A minibinder against a MarR family transcriptional regulator

The target is a DNA-binding MarR family transcriptional regulator from Gammaproteobacteria.

Target sequence: MITEAELYLALRRLQQIGEQHAKRLGRRTGLTPLQLLVLRAIPELGAATIGQLAARLNLSQATLTTVLDRMEERGLLQRVRDQDDRRKVRLLLSEAGREQSAAEPALLPEGFMARFSALSEWERQQLYAALLRLGMLMDETPPTETASRGHG

Starting binder sequence: MNVEELDPDEMASLLREFLSEGYITVEEFFDAVTLVPEYAQSGDPEIRRRIVELLRKYLRRRQ

Backbone model:
Amino acid sequence: MITEAELYLALRRLQQIGEQHAKRLGRRTGLTPLQLLVLRAIPELGAATIGQLAARLNLSQATLTTVLDRMEERGLLQRVRDQDDRRKVRLLLSEAGREQSAAEPALLPEGFMARFSALSEWERQQLYAALLRLGMLMDETPPTETASRGHG
Amino acid sequence: MNVEELDPDEMASLLREFLSEGYITVEEFFDAVTLVPEYAQSGDPEIRRRIVELLRKYLRRRQ
Repeated sequence: MITEAELYLALRRLQQIGEQHAKRLGRRTGLTPLQLLVLRAIPELGAATIGQLAARLNLSQATLTTVLDRMEERGLLQRVRDQDDRRKVRLLLSEAGREQSAAEPALLPEGFMARFSALSEWERQQLYAALLRLGMLMDETPPTETASRGHG
Repeated sequence: MNVEELDPDEMASLLREFLSEGYITVEEFFDAVTLVPEYAQSGDPEIRRRIVELLRKYLRRRQ
């Protein structure tokens, strides 16, 4: 039977690995992983609300706004209101933002994506499903999913 | 689509597609995708039938 301590130590090891990579990314590029996620999303989205971008990136709107403020202060991007819909904000990369994005720094530790891509598709999906399931189990507001069984 | 002709990698890809499009929950995705390695390793036709049944069920949600 897996103990609570065994689960905690496994999760802590992954967190420690991620933290070490985030420190290396910061030293090399000056970016946090969240900032890098935003930089990568901007060319894909065009005109979008802050709420839509936050949902795409799985962030709270408050968190995303803080990240965007910091990036704009650093000259990586600008926010411009959409002329047709003033509730929408367009995000424009600066030259510096485009240079950081073009360098393609890794979100995950070096070599991980090569090793992960070498797995079979079913093993990649099994790992991803387990990660998503653990996230749901650990969320303080767990889903009540009896209603989904009525589909049919 | 002929789900009976899918290999394990194609089964997993289709299950991920259902998840991404919102036709299945994370719980359904986890439950279905965990059968795929058992089939890939054993070739057990009963495990294969269970996966095919789930894939057909989820395809009906797309209409």

All structures and all effects of mutation described here are computed predictions, not measurements.

1. The P8V/D9H mutant, modelled with the target, appears to bind more weakly than the starting design, which remains the incumbent. In the binder's first helix, P8 rests against target W122, while D9 hydrogen-bonds to the backbone of target E121 and W122. The mutant has no reliable bound pose. Histidine may be a poor substitute for a small carboxylate at this backbone site, but its effect cannot be separated from that of P8V.

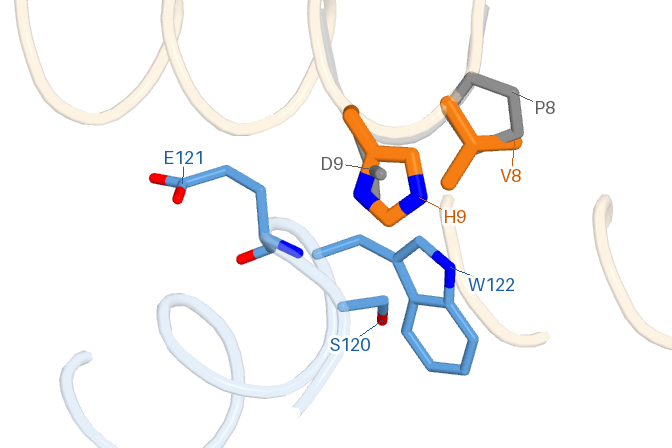
P8V and D9H are overlaid on the earlier pose near target S120, E121 and W122, with old side chains gray, new ones orange and target residues blue. Each close-up shows one of several predicted models, with close polar atoms joined by dashes; only those that persist from model to model count as bonds in the text.

2. For F29L, the predicted verdict is a loss. F29, in the binder's second helix, lies against target Q125 and A129, and with leucine there the binder cannot be placed with confidence. Since both side chains are hydrophobic, the size or flat shape of the ring probably matters. The incumbent keeps F29.

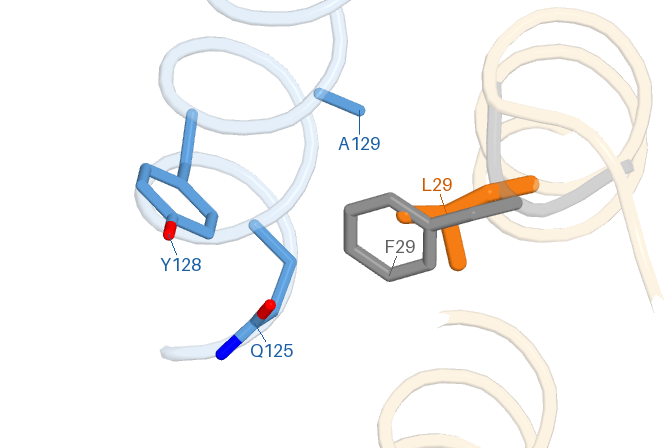
F29L is shown with target Q125, Y128 and A129.

3. L19F leaves the binder's predicted hold on the target tighter than the incumbent's. Leucine at this first-helix position only grazes target L132, whereas phenylalanine packs against both L132 and G150 of the target. The larger ring seems to cover nonpolar surface that leucine can hardly reach. Although binder F29 loses its contact with target Q125, the mutant becomes the incumbent.

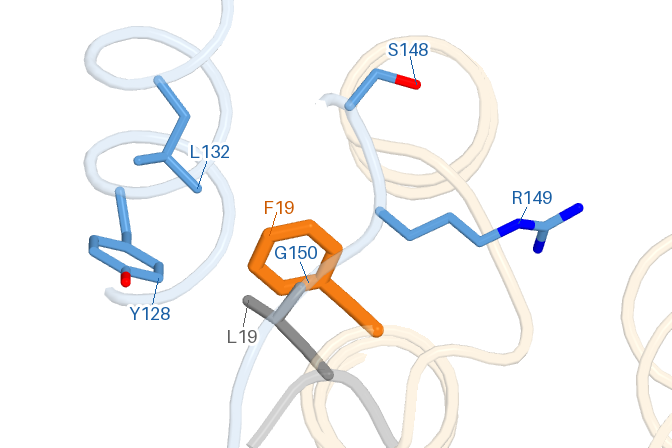
L19F is shown with target Y128, L132, S148, R149 and G150.

4. There is reason to expect that S20D strengthens binding. S20, in the binder's first helix, forms a backbone-to-backbone hydrogen bond with target G152, while the aspartate has no persistent partner in this model. These contacts do not explain the gain. S20D is carried forward alongside L19F.

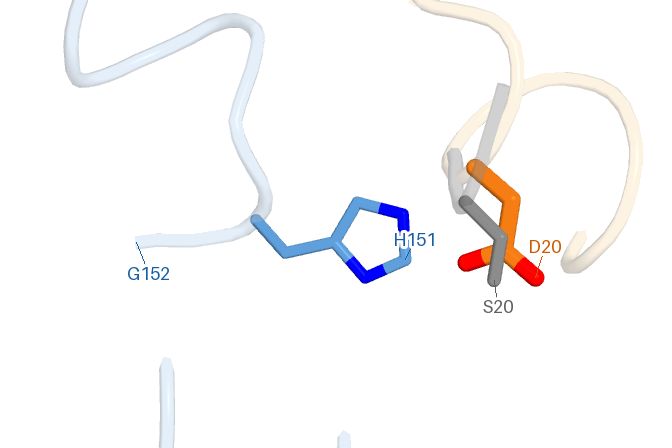
S20D is shown with target H151 and G152.

5. The F30Y/T34Q mutant is predicted to bind more strongly, and it becomes the incumbent. Both positions lie in the binder's second helix. Y30 covers target A129, A130 and R133 just as phenylalanine does. Q34 hydrogen-bonds to target Q126, where the shorter threonine makes no lasting contact. Binder F29 also gains packing against target L132, and binder V33 against target Q126. The new hydrogen bond is a plausible contributor, but neither mutation is tested alone.

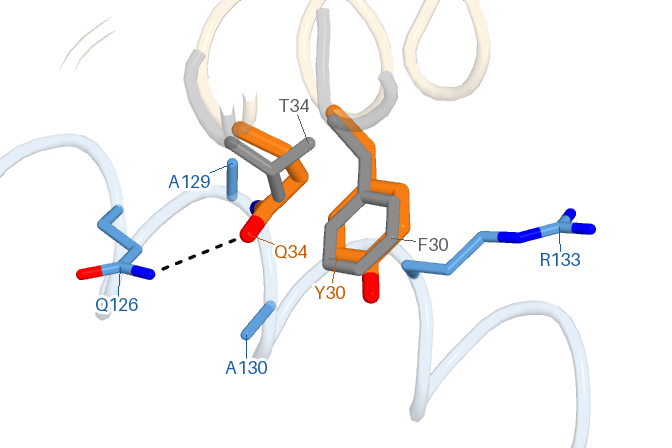
F30Y and T34Q are shown with target Q126, A129, A130 and R133.

6. With D9W and I24Q, the modelled grip on the target loosens greatly. Binder I24 sits in a loop and only brushes target S148, whereas binder D9 bonds to the backbone of target E121 and W122. No dependable pose emerges for the mutant. Tryptophan is bulky and has no side-chain oxygen to accept hydrogen bonds, which could explain the loss, though the loop mutation may share in it. Neither is kept.

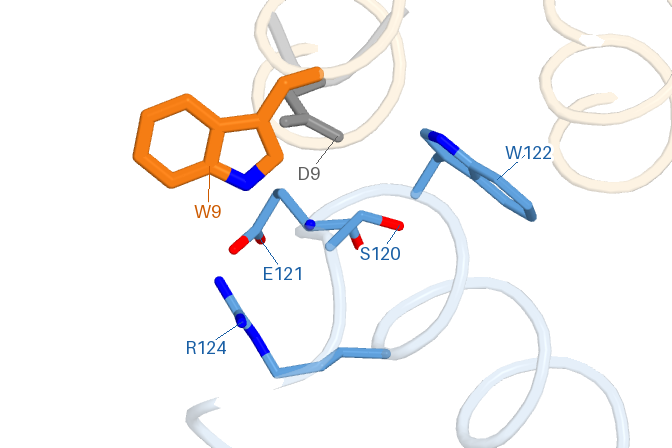
D9W is overlaid on the earlier pose near target S120, E121, W122 and R124.

7. The R16L/A40F mutant, modelled in complex, seems a far weaker binder and is set aside. In the incumbent, R16 of the first helix hydrogen-bonds to target Q125 and lies along target Q125 and Y128, while A40 of the second helix meets target W122. The mutant's placement is too uncertain for its contacts to be read. Leucine cannot supply a side-chain hydrogen bond, and phenylalanine may crowd the tryptophan, so either could be responsible.

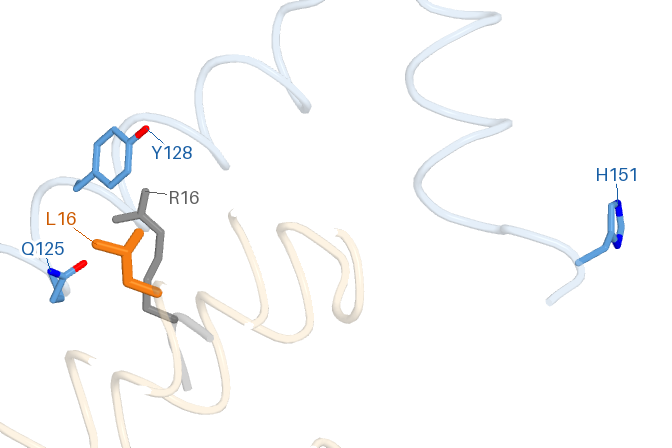
R16L is shown with target Q125, Y128 and H151.

8. For F19M with A40G, the computed verdict is a large loss, and the incumbent stands. Binder F19 touches target L132 and H151 in the incumbent, but methionine retains only L132. Glycine at binder position 40 gives up the contact with target W122, and binder F29 parts from target L132. Thinner packing at both sites, perhaps compounded by glycine's low helix propensity, is a reasonable explanation.

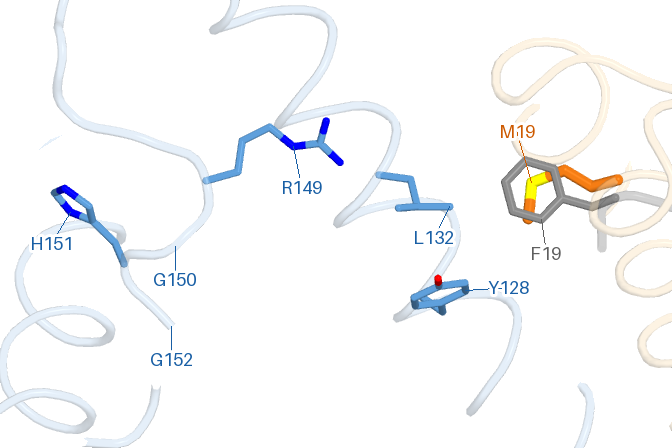
F19M is shown with target Y128, L132 and the stretch from R149 to G152.

9. R16G and V36A together leave the predicted hold far looser, so both are discarded. Binder G16 scarcely reaches target Q125, lacking arginine's hydrogen bond to it and the packing against target Y128. In the binder's second helix, A36 still meets target W122 as valine does. New contacts from binder S13 to target E121 and from binder F19 to target Y128 do not compensate. The contacts point toward the missing arginine, although the pair does not isolate it.

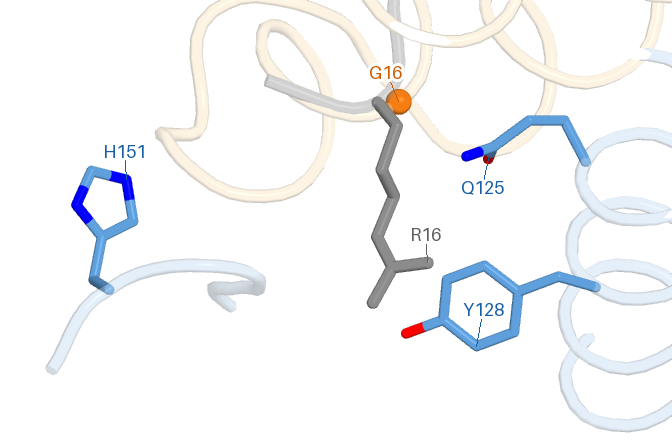
R16G is shown with target Q125, Y128 and H151.

10. R16Q with G22E is expected to make binding much weaker, and the incumbent is unchanged. Binder G22 is a loop residue with no regular target contact at this stage, and the mutant yields no trustworthy pose. Glutamine is polar but lacks the reach and charge that arginine brings to target Q125 and Y128. Replacing a loop glycine could also strain the turn between the binder's helices.

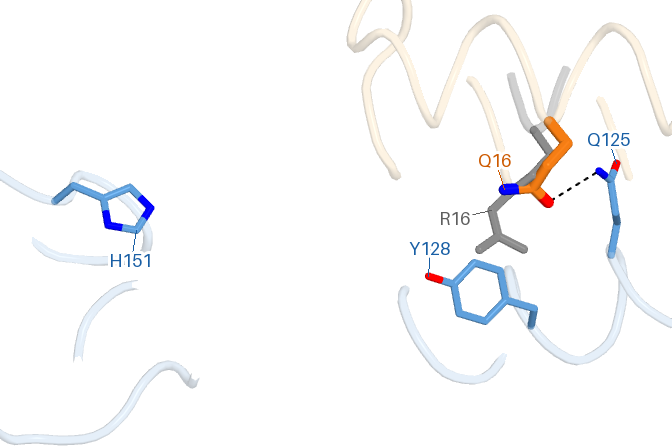
R16Q is shown with target Q125, Y128 and H151.

11. The F29A mutant is predicted to bind far less strongly and is not retained. In the incumbent, F29 nestles among target Q125, Y128, A129 and L132. With only a methyl group there, the binder has no well-defined position on the target. Together with F29L, this single mutation suggests that the site needs a large ring, whether to fill the interface or to support the binder's own fold.

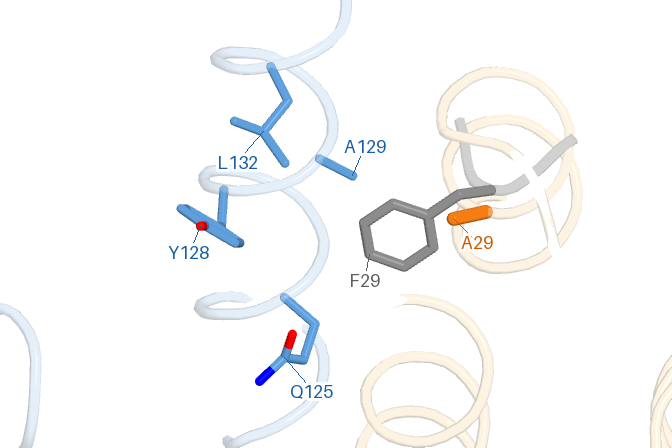
F29A is shown with target Q125, Y128, A129 and L132.

12. With P37A and V52I, the computed grip tightens, and both mutations enter the incumbent. Binder P37 touches target W122, while alanine reaches target Q126 as well. Binder Q41 gains a contact with W122 as binder V36 loses its own, and binder F29 leaves target L132. Position 52, in the binder's third helix, has no sustained target contact with either side chain. Removing a proline may let the second helix settle more favorably, but an indirect contribution from V52I cannot be excluded.

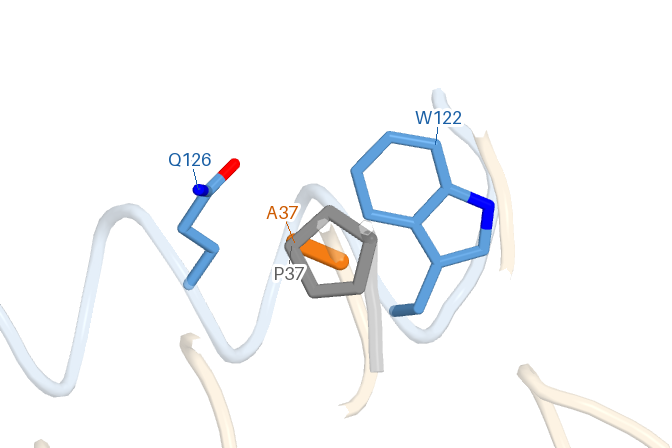
P37A is shown with target W122 and Q126.

13. The D20H mutant, as modelled, appears to be a weaker binder, so D20 stays. In the current incumbent, this aspartate packs against target H151 and hydrogen-bonds to it, whereas histidine merely skims target G150 and G152. Binder R16 also loses its bond to target Q125 and its packing on target Y128, although binder F29 regains target L132. A short acidic side chain seems to suit this end of the target, and it may help keep the nearby arginine in place.

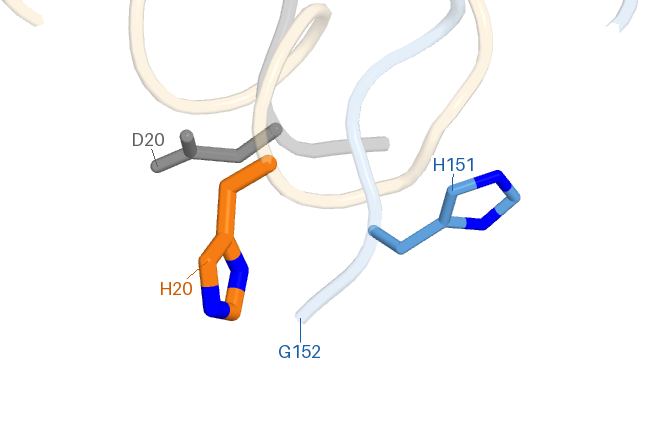
D20H is shown with target H151 and G152.

14. For D9N with Q34N, the predicted verdict is neutral, and the incumbent is retained. Binder N9 reproduces aspartate's hydrogen bonds to the backbone of target E121 and W122, and binder N34 preserves the bond to target Q126. Unless opposing effects cancel, position 9 seems to depend more on the placement of an acceptor than on charge, and position 34 accommodates either amide.

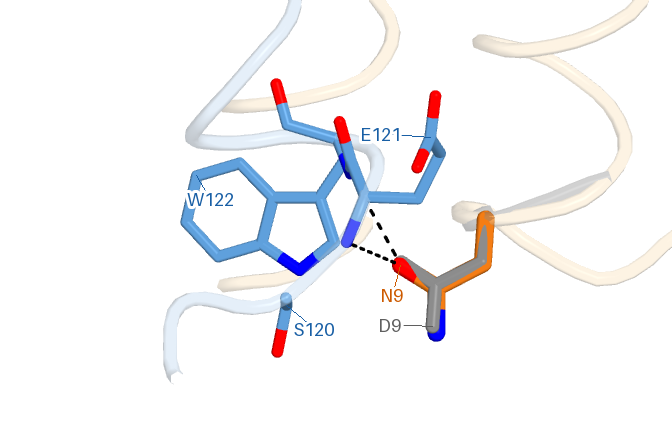
D9N is shown with target S120, E121 and W122.

15. V3P leaves the modelled hold about as it is and is not adopted. The position lies in a loop near the binder's amino terminus, where neither valine nor proline engages the target consistently. Restricting the backbone here apparently matters little to the interface.

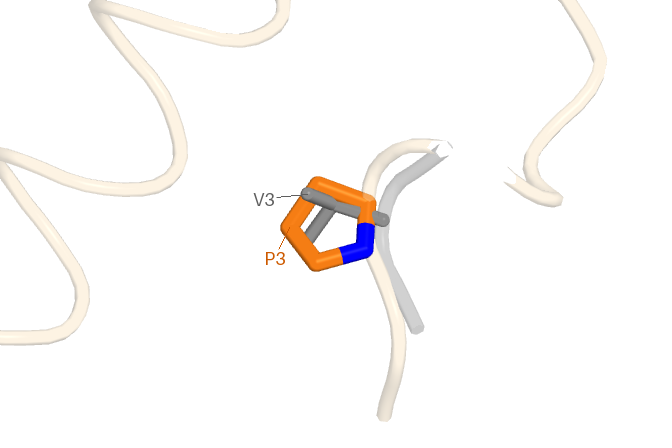
V3P is shown with no target residue near enough to be drawn.

16. E27N is expected to make binding neither stronger nor weaker, and the incumbent keeps its glutamate. E27, in the binder's second helix, packs against target R133 and forms a salt bridge with it. Asparagine hydrogen-bonds to the same arginine, which suggests that a neutral polar partner can stand in for the charge pair.

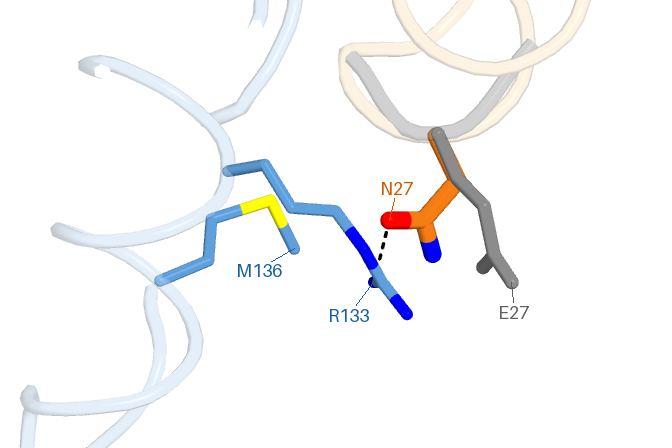
E27N is shown with target R133 and M136.

17. The D9E mutant is predicted to bind less strongly and is dropped. Glutamate lies against target S120 and E121 and keeps the hydrogen bond to the E121 backbone, but aspartate's bond to the backbone of target W122 is gone. Since the charge is unchanged, the extra methylene probably carries the carboxylate out of alignment. This reading agrees with the tolerance of asparagine, which matches aspartate in length.

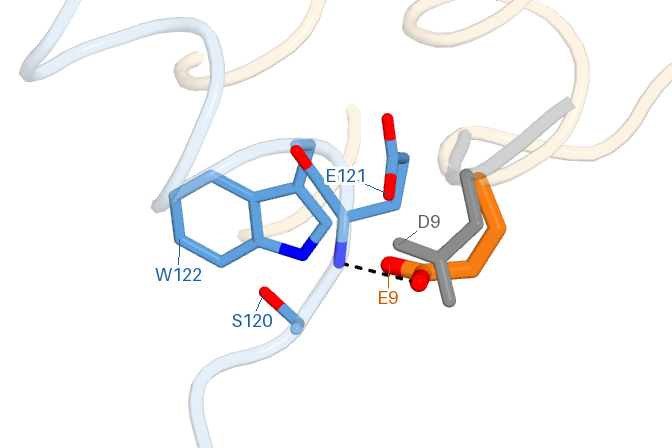
D9E is shown with target S120, E121 and W122.

18. With R16S and E27W, the predicted grip loosens, and neither mutation is kept. Binder S16 still touches and hydrogen-bonds to target Q125 but does not reach target Y128. Binder W27 makes only glancing contact with target R133 in place of the salt bridge. Added packing of binder F19 on target S148 and binder F29 on target L132 does not make up the difference. The loss may arise at either mutated site or at both.

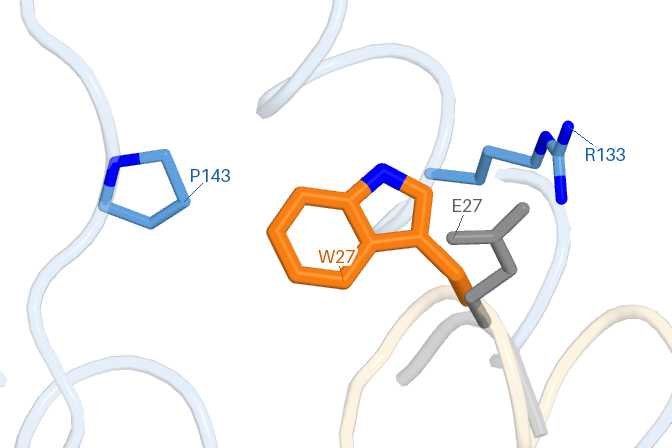
E27W is shown with target R133 and P143.

The best design overall is mutant 12, which carries L19F, S20D, F30Y, T34Q, P37A and V52I. It is predicted to bind far better than the starting design, and its interface is modelled with confidence.

Final binder sequence: MNVEELDPDEMASLLREFFDEGYITVEEFYDAVQLVAEYAQSGDPEIRRRIIELLRKYLRRRQ

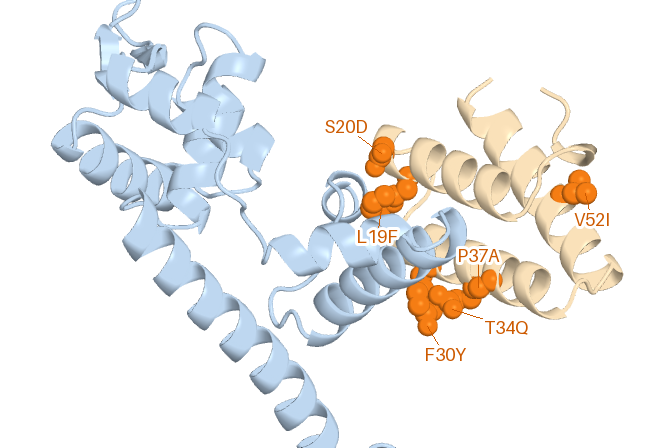
The final complex is shown with the target in pale blue, the binder in pale orange and the side chains that differ from the start as orange spheres.

The predictions favor a binder that lays two helices against the target's helical surface from E121 to M136. Aromatic side chains are preferred at its center: binder F29 against target Q125 and A129, and binder F19 against target L132 and H151. Binder Y30, V26 and V33 extend this packing. Target W122 is surrounded by binder P8, A12, A37, A40 and Q41, mostly compact side chains. The evidence for Y30, Q34, A37 and I52 comes only from paired mutations.

Among the binder's polar positions, the predictions favor a short acceptor, aspartate or asparagine, at 9 for the backbone of target E121 and W122, and aspartate at 20 for target H151. Glutamate or asparagine suits position 27 opposite target R133, and an amide suits 34 opposite target Q126. Arginine at 16, spanning target Q125 and Y128, is worth preserving, since every mutant lacking it fares worse, though each carries a second mutation.

The changes most clearly disfavored in the binder are a smaller side chain at 29, a longer one at 9 and histidine at 20. On the less certain evidence of pairs, the predictions also discourage methionine at 19, tryptophan at 27, and either glycine or phenylalanine at 40.